# Editing an antibody Fv against an Escherichia coli transposase family protein

The surface this antibody covers on its target, a transposase family protein from Escherichia coli, is mostly helical. A hydrophobic patch lies beside the N-terminus of the chain shown, and a run of acidic side chains leads to a histidine and its polar neighbors.

Target: MELKKLMEHISIIPDYRQAWKVEHKLSDILLLTICAVISGAEGWEDIEDLGETHLNFLKQYGDFENGIPVHDTIARVVAGAYTLL

Starting design: VH: QVQLQQPGAELVMPGASVKLSCKASGYTFTKYYLHWVKQRPGEGLEWIGEIMPLFDLTNDNQKFKGKATLTVDKSSSTAYMQLSSLTSEDSAVYYCARERDRRQRPAAIAYWGQGTSVTVSS VL: DIQMTQSPSSLSASLGGKVTITCKASQDIRKYLAWYQHKPGKGPRLLIHYGSTLQPGIPSRFSGSGSGRDYSFSISNLEPVDIATYYCLQLLGGYTFGAGTKLELK

Structure prediction before any mutation:
């Protein structure tokens, strides 16, 4: 599986949030979540922790200049995106 | 049981390259980051870089850019590190290591190979 | 890049005694810090993660504490098997080992 193809599929998902209020794009949050889950993360706190330990890795493939979102934010954004599908 | 098998020793000539292997078993190879760590004789541990095997993507310590190249062969569950343009500074023990698989804070490096001792002849 | 200052570089202590090793980070690492034991001819052994959480199978005479930039690691009731070099590792964003502490018995 190529990361480029994954990001193309993720980028189709519309960001339902108001753009001026967000610290992280939906596609970046989904990238974080998918990379963490593939790497053995279970639950939102584990996704946040794996994001924190691999922040320099993630910065190469997404916009994480504002760091890693907290797990409650990750959970809310992903749940909101799931509702659109 | 998680195992990372490394050859015990490599003897190489200055200016050459060497490709070190790390054969993984006992887990789903593509599910975990792998790390490489260097230790020169009488010195401390130094992190070289990490690789995410599923996407074949790396994050390297800047100090080792141009020196170390991390790759994987997913079909054989084997990670590789190539060291180029070898000098006496590269004589060291090189470890491969895997992160914990537990849903606990945080994903520390927990499973280690026994290391490969690389000697660059003078 | 986050720098780690580990102190002391070496220790001598008596059997049954207690030793304490410290690591100071160049910035707040929010307990993203682990402690390792390393013996010659073997891979490092993870003792403590997230500043203070003991790995399964590690004796309770090993302990860790700290927050922010300042972290401590202690061994009580020292045994001959504890002769090793000990390292901290910060893992916030990236990975930086401390310089290590060589433990010897008197």
């Amino acid at each position: 599986m190529e990361l480029k193809k994954l990001m193309e599929h993720i980028s189709i998902i519309p960001d339902y949030r108001q753009a001026w209020k967000v610290e992280h794009k939906l596609s970046d949050i989904l990238l974080l979540t998918i990379c963490a889950v593939i790497s053995g993360a279970e639950g939102w706190e584990d996704i946040e922790d794996l994001g924190e330990t691999h922040l320099n890795f993630l910065k190469q493939y997404g916009d994480f200049e504002n760091g890693i979102p907290v797990h409650d934010t990750i959970a809310r954004v992903v749940a909101g995106a799931y509702t659109l599908l | 049981q998680v195992q990372l098998q490394q050859p015990g020793a490599e003897l190489v000539m200055p200016g050459a390259s060497v490709k070190l292997s790390c054969k993984a078993s006992g887990y789903t190879f593509t599910k975990y980051y792998l790390h490489w760590v260097k230790q020169r004789p009488g010195e401390g541990l130094e992190w070289i870089g990490e690789i995410m095997p599923l996407f074949d993507l790396t994050n390297d310590n800047q100090k080792f850019k141009g020196k170390a190249t991390l790759t994987v062969d997913k079909s054989s569950s084997t990670a590789y590190m190539q060291l180029s343009s070898l000098t006496s500074e590269d004589s060291a023990v090189y470890y491969c290591a895997r992160e914990r698989d537990r849903r606990q804070r945080p994903a520390a490096i927990a499973y280690w190979g026994q290391g490969t001792s690389v000697t660059v002849s003078s | 890049d986050i720098q780690m200052t580990q102190s002391p570089s070496s220790l001598s202590a008596s059997l049954g005694g207690k030793v304490t090793i410290t690591c100071k980070a160049s910035q707040d690492i929010r307990k993203y810090l682990a402690w390792y034991q390393h013996k010659p001819g073997k891979g490092p052994r993870l003792l403590i993660h997230y500043g203070s959480t003991l790995q399964p199978g590690i004796p309770s005479r090993f302990s860790g504490s700290g927050s922010g930039r300042d972290y401590s690691f202690s061994i009580s009731n020292l045994e001959p098997v504890d002769i090793a070099t000990y390292y901290c590792l910060q893992l916030l964003g990236g990975y930086t080992f401390g310089a290590g502490t060589k433990l010897e018995l008197k």

Numbering is sequential along each chain. Antibody residues are labeled VH or VL, and unlabeled residues belong to the target. Every complex here is a computed model, and every binding outcome is a prediction drawn from such models.

## VH Y32D, E99P, R103V and VL Y32W

In the starting design, VH Y32 grazes S39, VH E99 hydrogen-bonds to H54, and VH R103 rests against E42. VL Y32 hydrogen-bonds to D49 and lies against D49, E52 and T53.

The mutant underperforms in silico by a wide margin. It has no reliable pose, but losing the polar groups that meet H54 and D49 is a plausible cause.

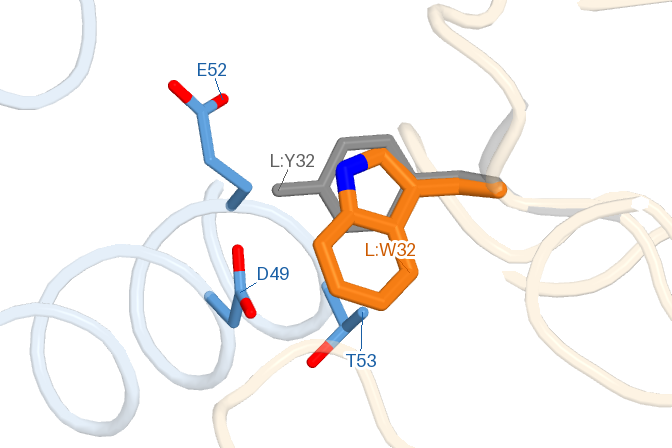
VL Y32W near D49, E52 and T53, overlaid on the earlier pose, with the old side chain gray, the new one orange and the target blue. Only one of the repeated predictions is pictured each time, with dashes for its possible hydrogen bonds; the text goes by what most predictions agree on, which may be fewer bonds.

## VH Y32H, E50D, D101H and VL R30E

VH E50 hydrogen-bonds to H54, and VL R30 forms a salt bridge with E52. VH Y32 only brushes S39, and VH D101 has no stable contact.

In silico, this combination greatly underperforms the start, and its placement is uncertain. The shorter aspartate may fall short of H54, while the new glutamate may repel E52.

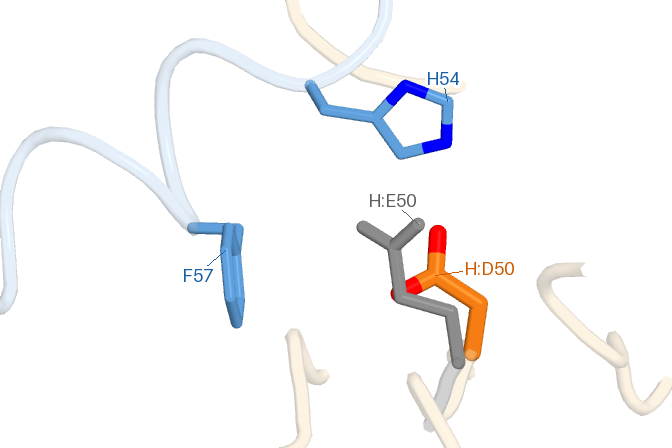
VH E50D beside H54 and F57.

## VH F55S and VL G93S

VH F55 nestles among M1, E2, L3, L6 and I38. The backbone of VL G93 hydrogen-bonds to E52 and N56.

The pair underperforms heavily in silico. No dependable pose emerges, though serine would probably leave the hydrophobic patch poorly covered.

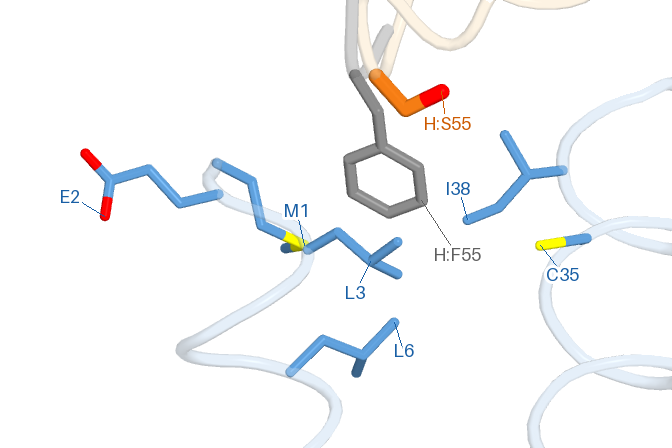
VH F55S overlaid on the earlier pose, near M1, L3, L6 and I38.

## VH F55I and VL G93Y

These edits replace the same ring on the hydrophobic patch and the same glycine beside E52 and N56.

This mutant also falls far behind, underperforming in silico without a clear pose. Isoleucine is hydrophobic but branched, so shape may matter, although the added tyrosine could share the blame.

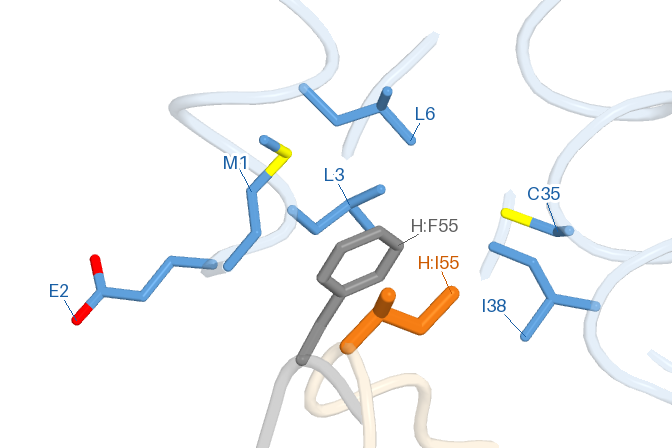
VH F55I among M1, L3, L6 and I38.

## VH Y33E, L54E, F55L and R102H

VH Y33 contacts S39, H54 and F57, while VH L54 joins VH F55 against I38. VH R102 skims D46.

The result is a large underperformance in silico, with no trustworthy pose. Putting carboxylates against largely nonpolar surface is probably costly.

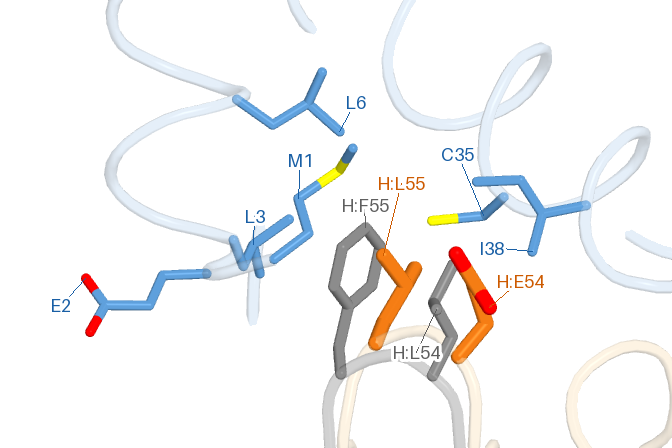
VH F55L and L54E overlaid on the earlier pose, near M1, L3 and I38.

## VH Y33R, P106Y and VL G94S, Y95L

VH Y33 lies against S39, H54 and F57, and VH P106 against D49. VL G94 grazes T53 and N56, and VL Y95 hydrogen-bonds to H54 and the T53 backbone.

Together the edits severely underperform in silico. The new contacts are unresolved, but removing two aromatic rings around H54 may undo the local packing.

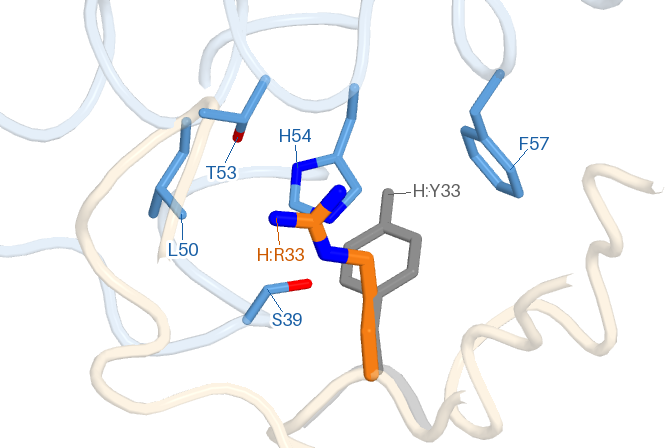
VH Y33R overlaid on the earlier pose, near S39, H54 and F57.

## VH E50S and F55R

VH E50 supplies a hydrogen bond to H54, and VH F55 covers the hydrophobic patch.

The mutant strongly underperforms in silico and cannot be placed reliably. Serine is probably too short to reach H54, and charged arginine ill suited to the patch.

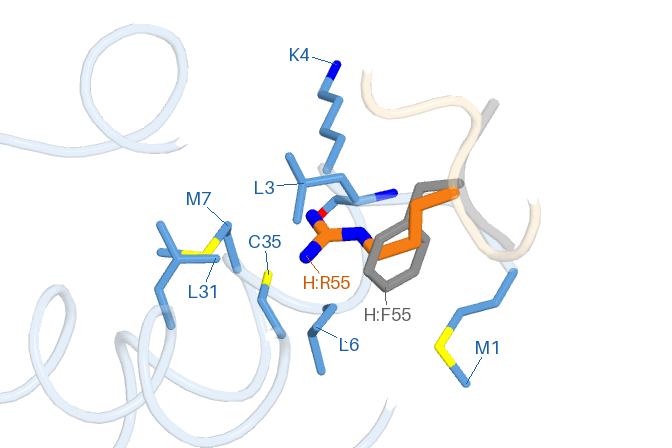
VH F55R overlaid on the earlier pose, near M1, L3, L6 and C35.

## VL R30N and Y32R

VL R30 pairs with E52, while VL Y32 spans D49, E52 and T53.

This pair underperforms in silico, though less drastically, and its pose is uncertain. A new arginine near the acidic residues may not repay the lost salt bridge and ring. The starting sequence is still the working design.

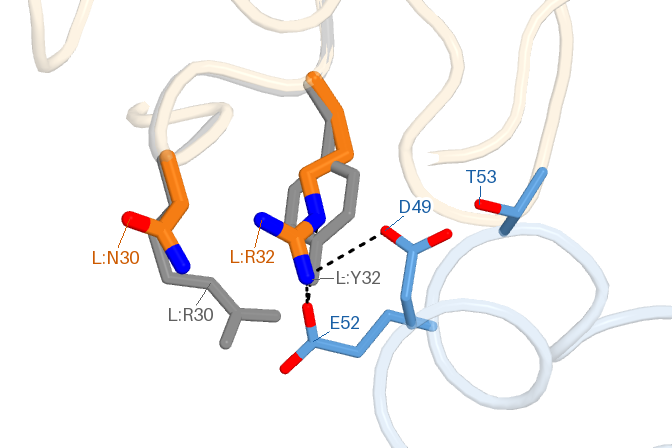
VL Y32R and R30N facing D49, E52 and T53.

## VH Y33F and VL L92T

VH Y33 touches S39, H54 and F57, and VL L92 leans on E52.

The mutant outperforms the start in silico and becomes the working design. VH F33 keeps H54 and F57 but releases S39, whose backbone now hydrogen-bonds to VH R102. VL T92 only brushes E52 and L55, VL L91 leaves T53, and VL G93 loses its bonds to N56. Dropping the hydroxyl while keeping the ring may open S39 to the arginine, but neither edit is tested alone.

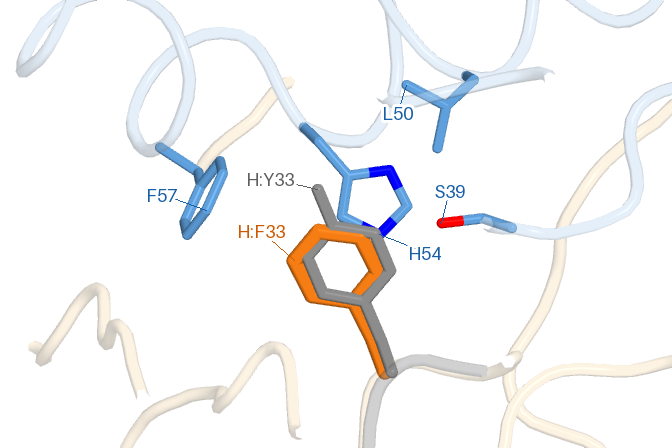
VH Y33F beside S39, L50, H54 and F57.

## VH L54G, L57E, R100T and VL G94Y

VH L54 contacts I38, and VH L57 contacts L3, F57 and Y61. VH R100 has no lasting contact, and VL G94 grazes N56.

In silico, this mutant outperforms the working design, so all four edits carry forward. VH E57 retains the leucine's partners and adds a hydrogen bond to Y61, while VL Y94 settles against N56. VH G54 skims M1, and VH T100 makes no steady contact. VH M52 shifts from C35 to S39, and VH F55 gains C35 and F57, perhaps because the neighboring glycine lets its ring seat more deeply.

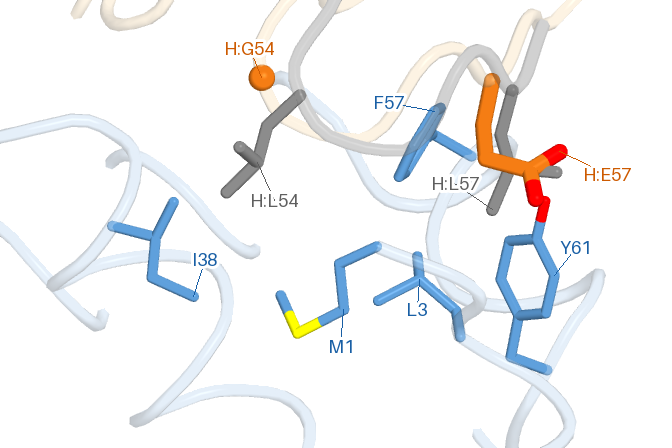
VH L57E and L54G with M1, L3, I38, F57 and Y61.

## VH M52L, F55I, R102D and VL Y94H

VH M52 touches S39 and F57, and VH F55 fills the hydrophobic patch. VH R102 lies along S39 and G40, bonding to the S39 backbone, and VL Y94 meets N56.

The mutant sharply underperforms in silico, with no credible pose, and is dropped. Likely contributors are the lost phenyl ring and a new negative charge near an acidic surface.

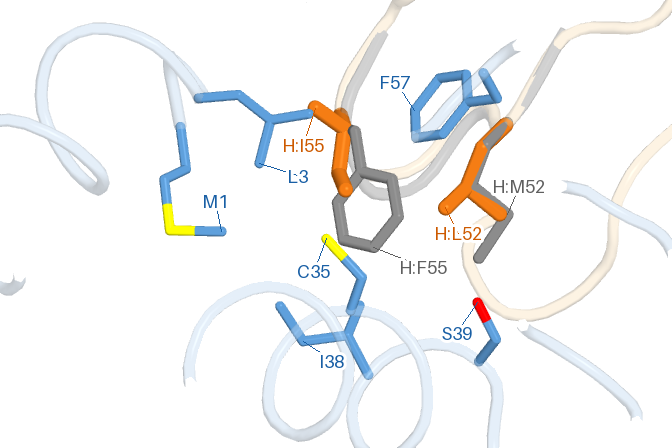
VH F55I and M52L near C35, I38, S39 and F57.

## VH Y32H and T58Q

VH Y32 now has no stable contact, and the backbone of VH T58 hydrogen-bonds to Q60.

These edits outperform the working design in silico, and both are kept. Neither new residue steadily touches the target. Elsewhere, VH D56 bonds to Y61, VH N61 meets Q60 and VH R102 reaches A41, while VH E57 loses F57 and Y61. The effect may be indirect, since these contacts do not clearly explain it.

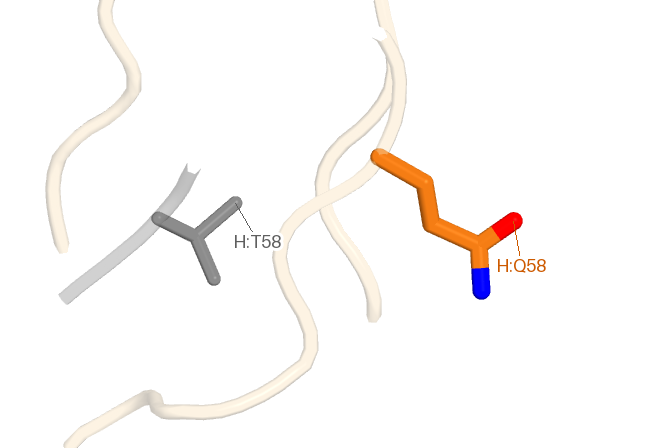
VH T58Q, with the old binder overlaid on the new pose and no target residue close enough to draw.

## VL G93K and Y95F

VL G93 lightly touches E52, T53, L55 and N56. VL Y95 rests on T53 and hydrogen-bonds to its backbone.

The mutant roughly matches the working design in silico and is not adopted. VL K93 makes a backbone-to-backbone bond with E52 and contacts L55, while VL F95 stays on T53 without the hydrogen bond. Gains and losses may cancel. Since glycine proves replaceable here, suspicion for the earlier paired edits leans toward VH F55.

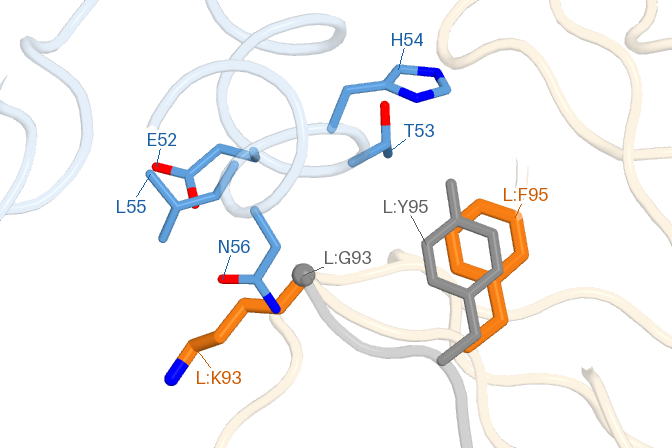
VL G93K and Y95F along E52, T53, H54, L55 and N56.

## VH F55L, R105Y and VL Y32F, Y95L

VH F55 contacts M1, L3, C35, I38 and F57, and VH R105 forms salt bridges with E45, D46 and D49. VL Y32 hydrogen-bonds to D49, and VL Y95 to the T53 backbone.

By a large margin, the mutant underperforms in silico. VH L55 bonds to the M1 backbone but packs only against I38 and F57. VH Y105 merely rests on D46, VL F32 loses D49, and VL L95 disengages. Thinner hydrophobic cover and lost charge pairing probably both contribute.

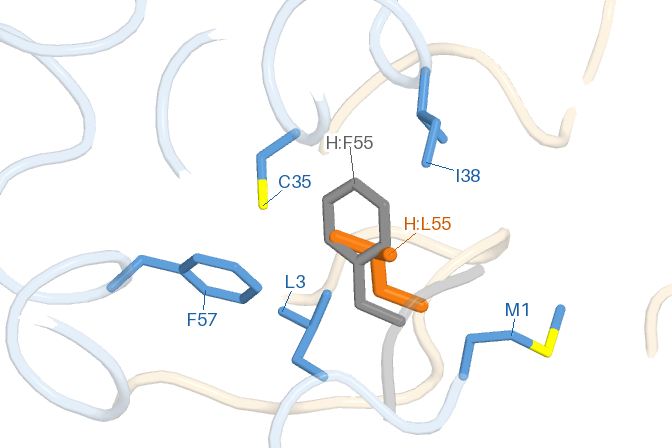
VH F55L among M1, L3, C35, I38 and F57.

## VH F33Y, N59R, R102Y and R103T

VH F33 sits against H54 and F57, and VH N59 grazes F57 and Q60. VH R102 contacts A41 and L50 and hydrogen-bonds to H54, while VH R103 forms a salt bridge with E42.

This mutant greatly underperforms in silico and is set aside. Its pose is unreliable, but removing two arginines from an acidic surface is a likely cause.

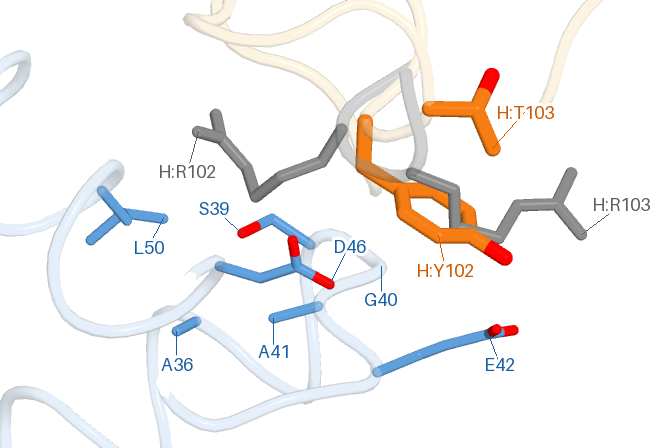
VH R102Y and R103T overlaid on the earlier pose, near A41, E42, D46 and L50.

## What this target wants from a binder

The best design carries VH Y32H, Y33F, L54G, L57E, T58Q and R100T, with VL L92T and G94Y. It far outperforms the start in silico, and its interface is modeled with moderate confidence.

Final design: VH: QVQLQQPGAELVMPGASVKLSCKASGYTFTKHFLHWVKQRPGEGLEWIGEIMPGFDEQNDNQKFKGKATLTVDKSSSTAYMQLSSLTSEDSAVYYCARETDRRQRPAAIAYWGQGTSVTVSS VL: DIQMTQSPSSLSASLGGKVTITCKASQDIRKYLAWYQHKPGKGPRLLIHYGSTLQPGIPSRFSGSGSGRDYSFSISNLEPVDIATYYCLQLTGYYTFGAGTKLELK

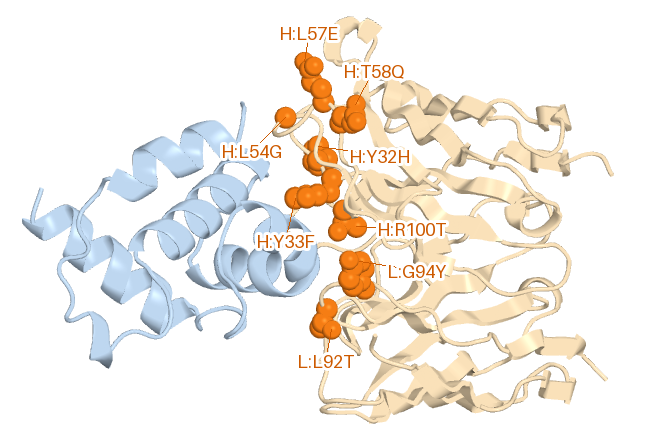
The final complex, with the target pale blue, the binder pale orange and side chains that differ from the start as orange spheres.

The predictions favor phenylalanine at VH 55 on the hydrophobic patch, with VH M52 and VH F33 helping to cover F57. Every mutant replacing VH F55 fares far worse, though none changes it alone. Around H54, the models favor hydrogen-bonding side chains: VH E50, VH E99 and VH R102.

Along the acidic stretch, they favor arginines, with VH R103 at E42, VH R105 at E45, D46 and D49, and VL R30 at E52. Tyrosines complete the interface, with VL Y32 on D49, VL Y95 on T53 and VL Y94 on N56.

Predicted gains come from edits that preserve this chemistry and adjust its surroundings. The predictions argue against giving up the aromatic rings, shortening the partners of H54, or replacing the acid-facing arginines with neutral or acidic residues.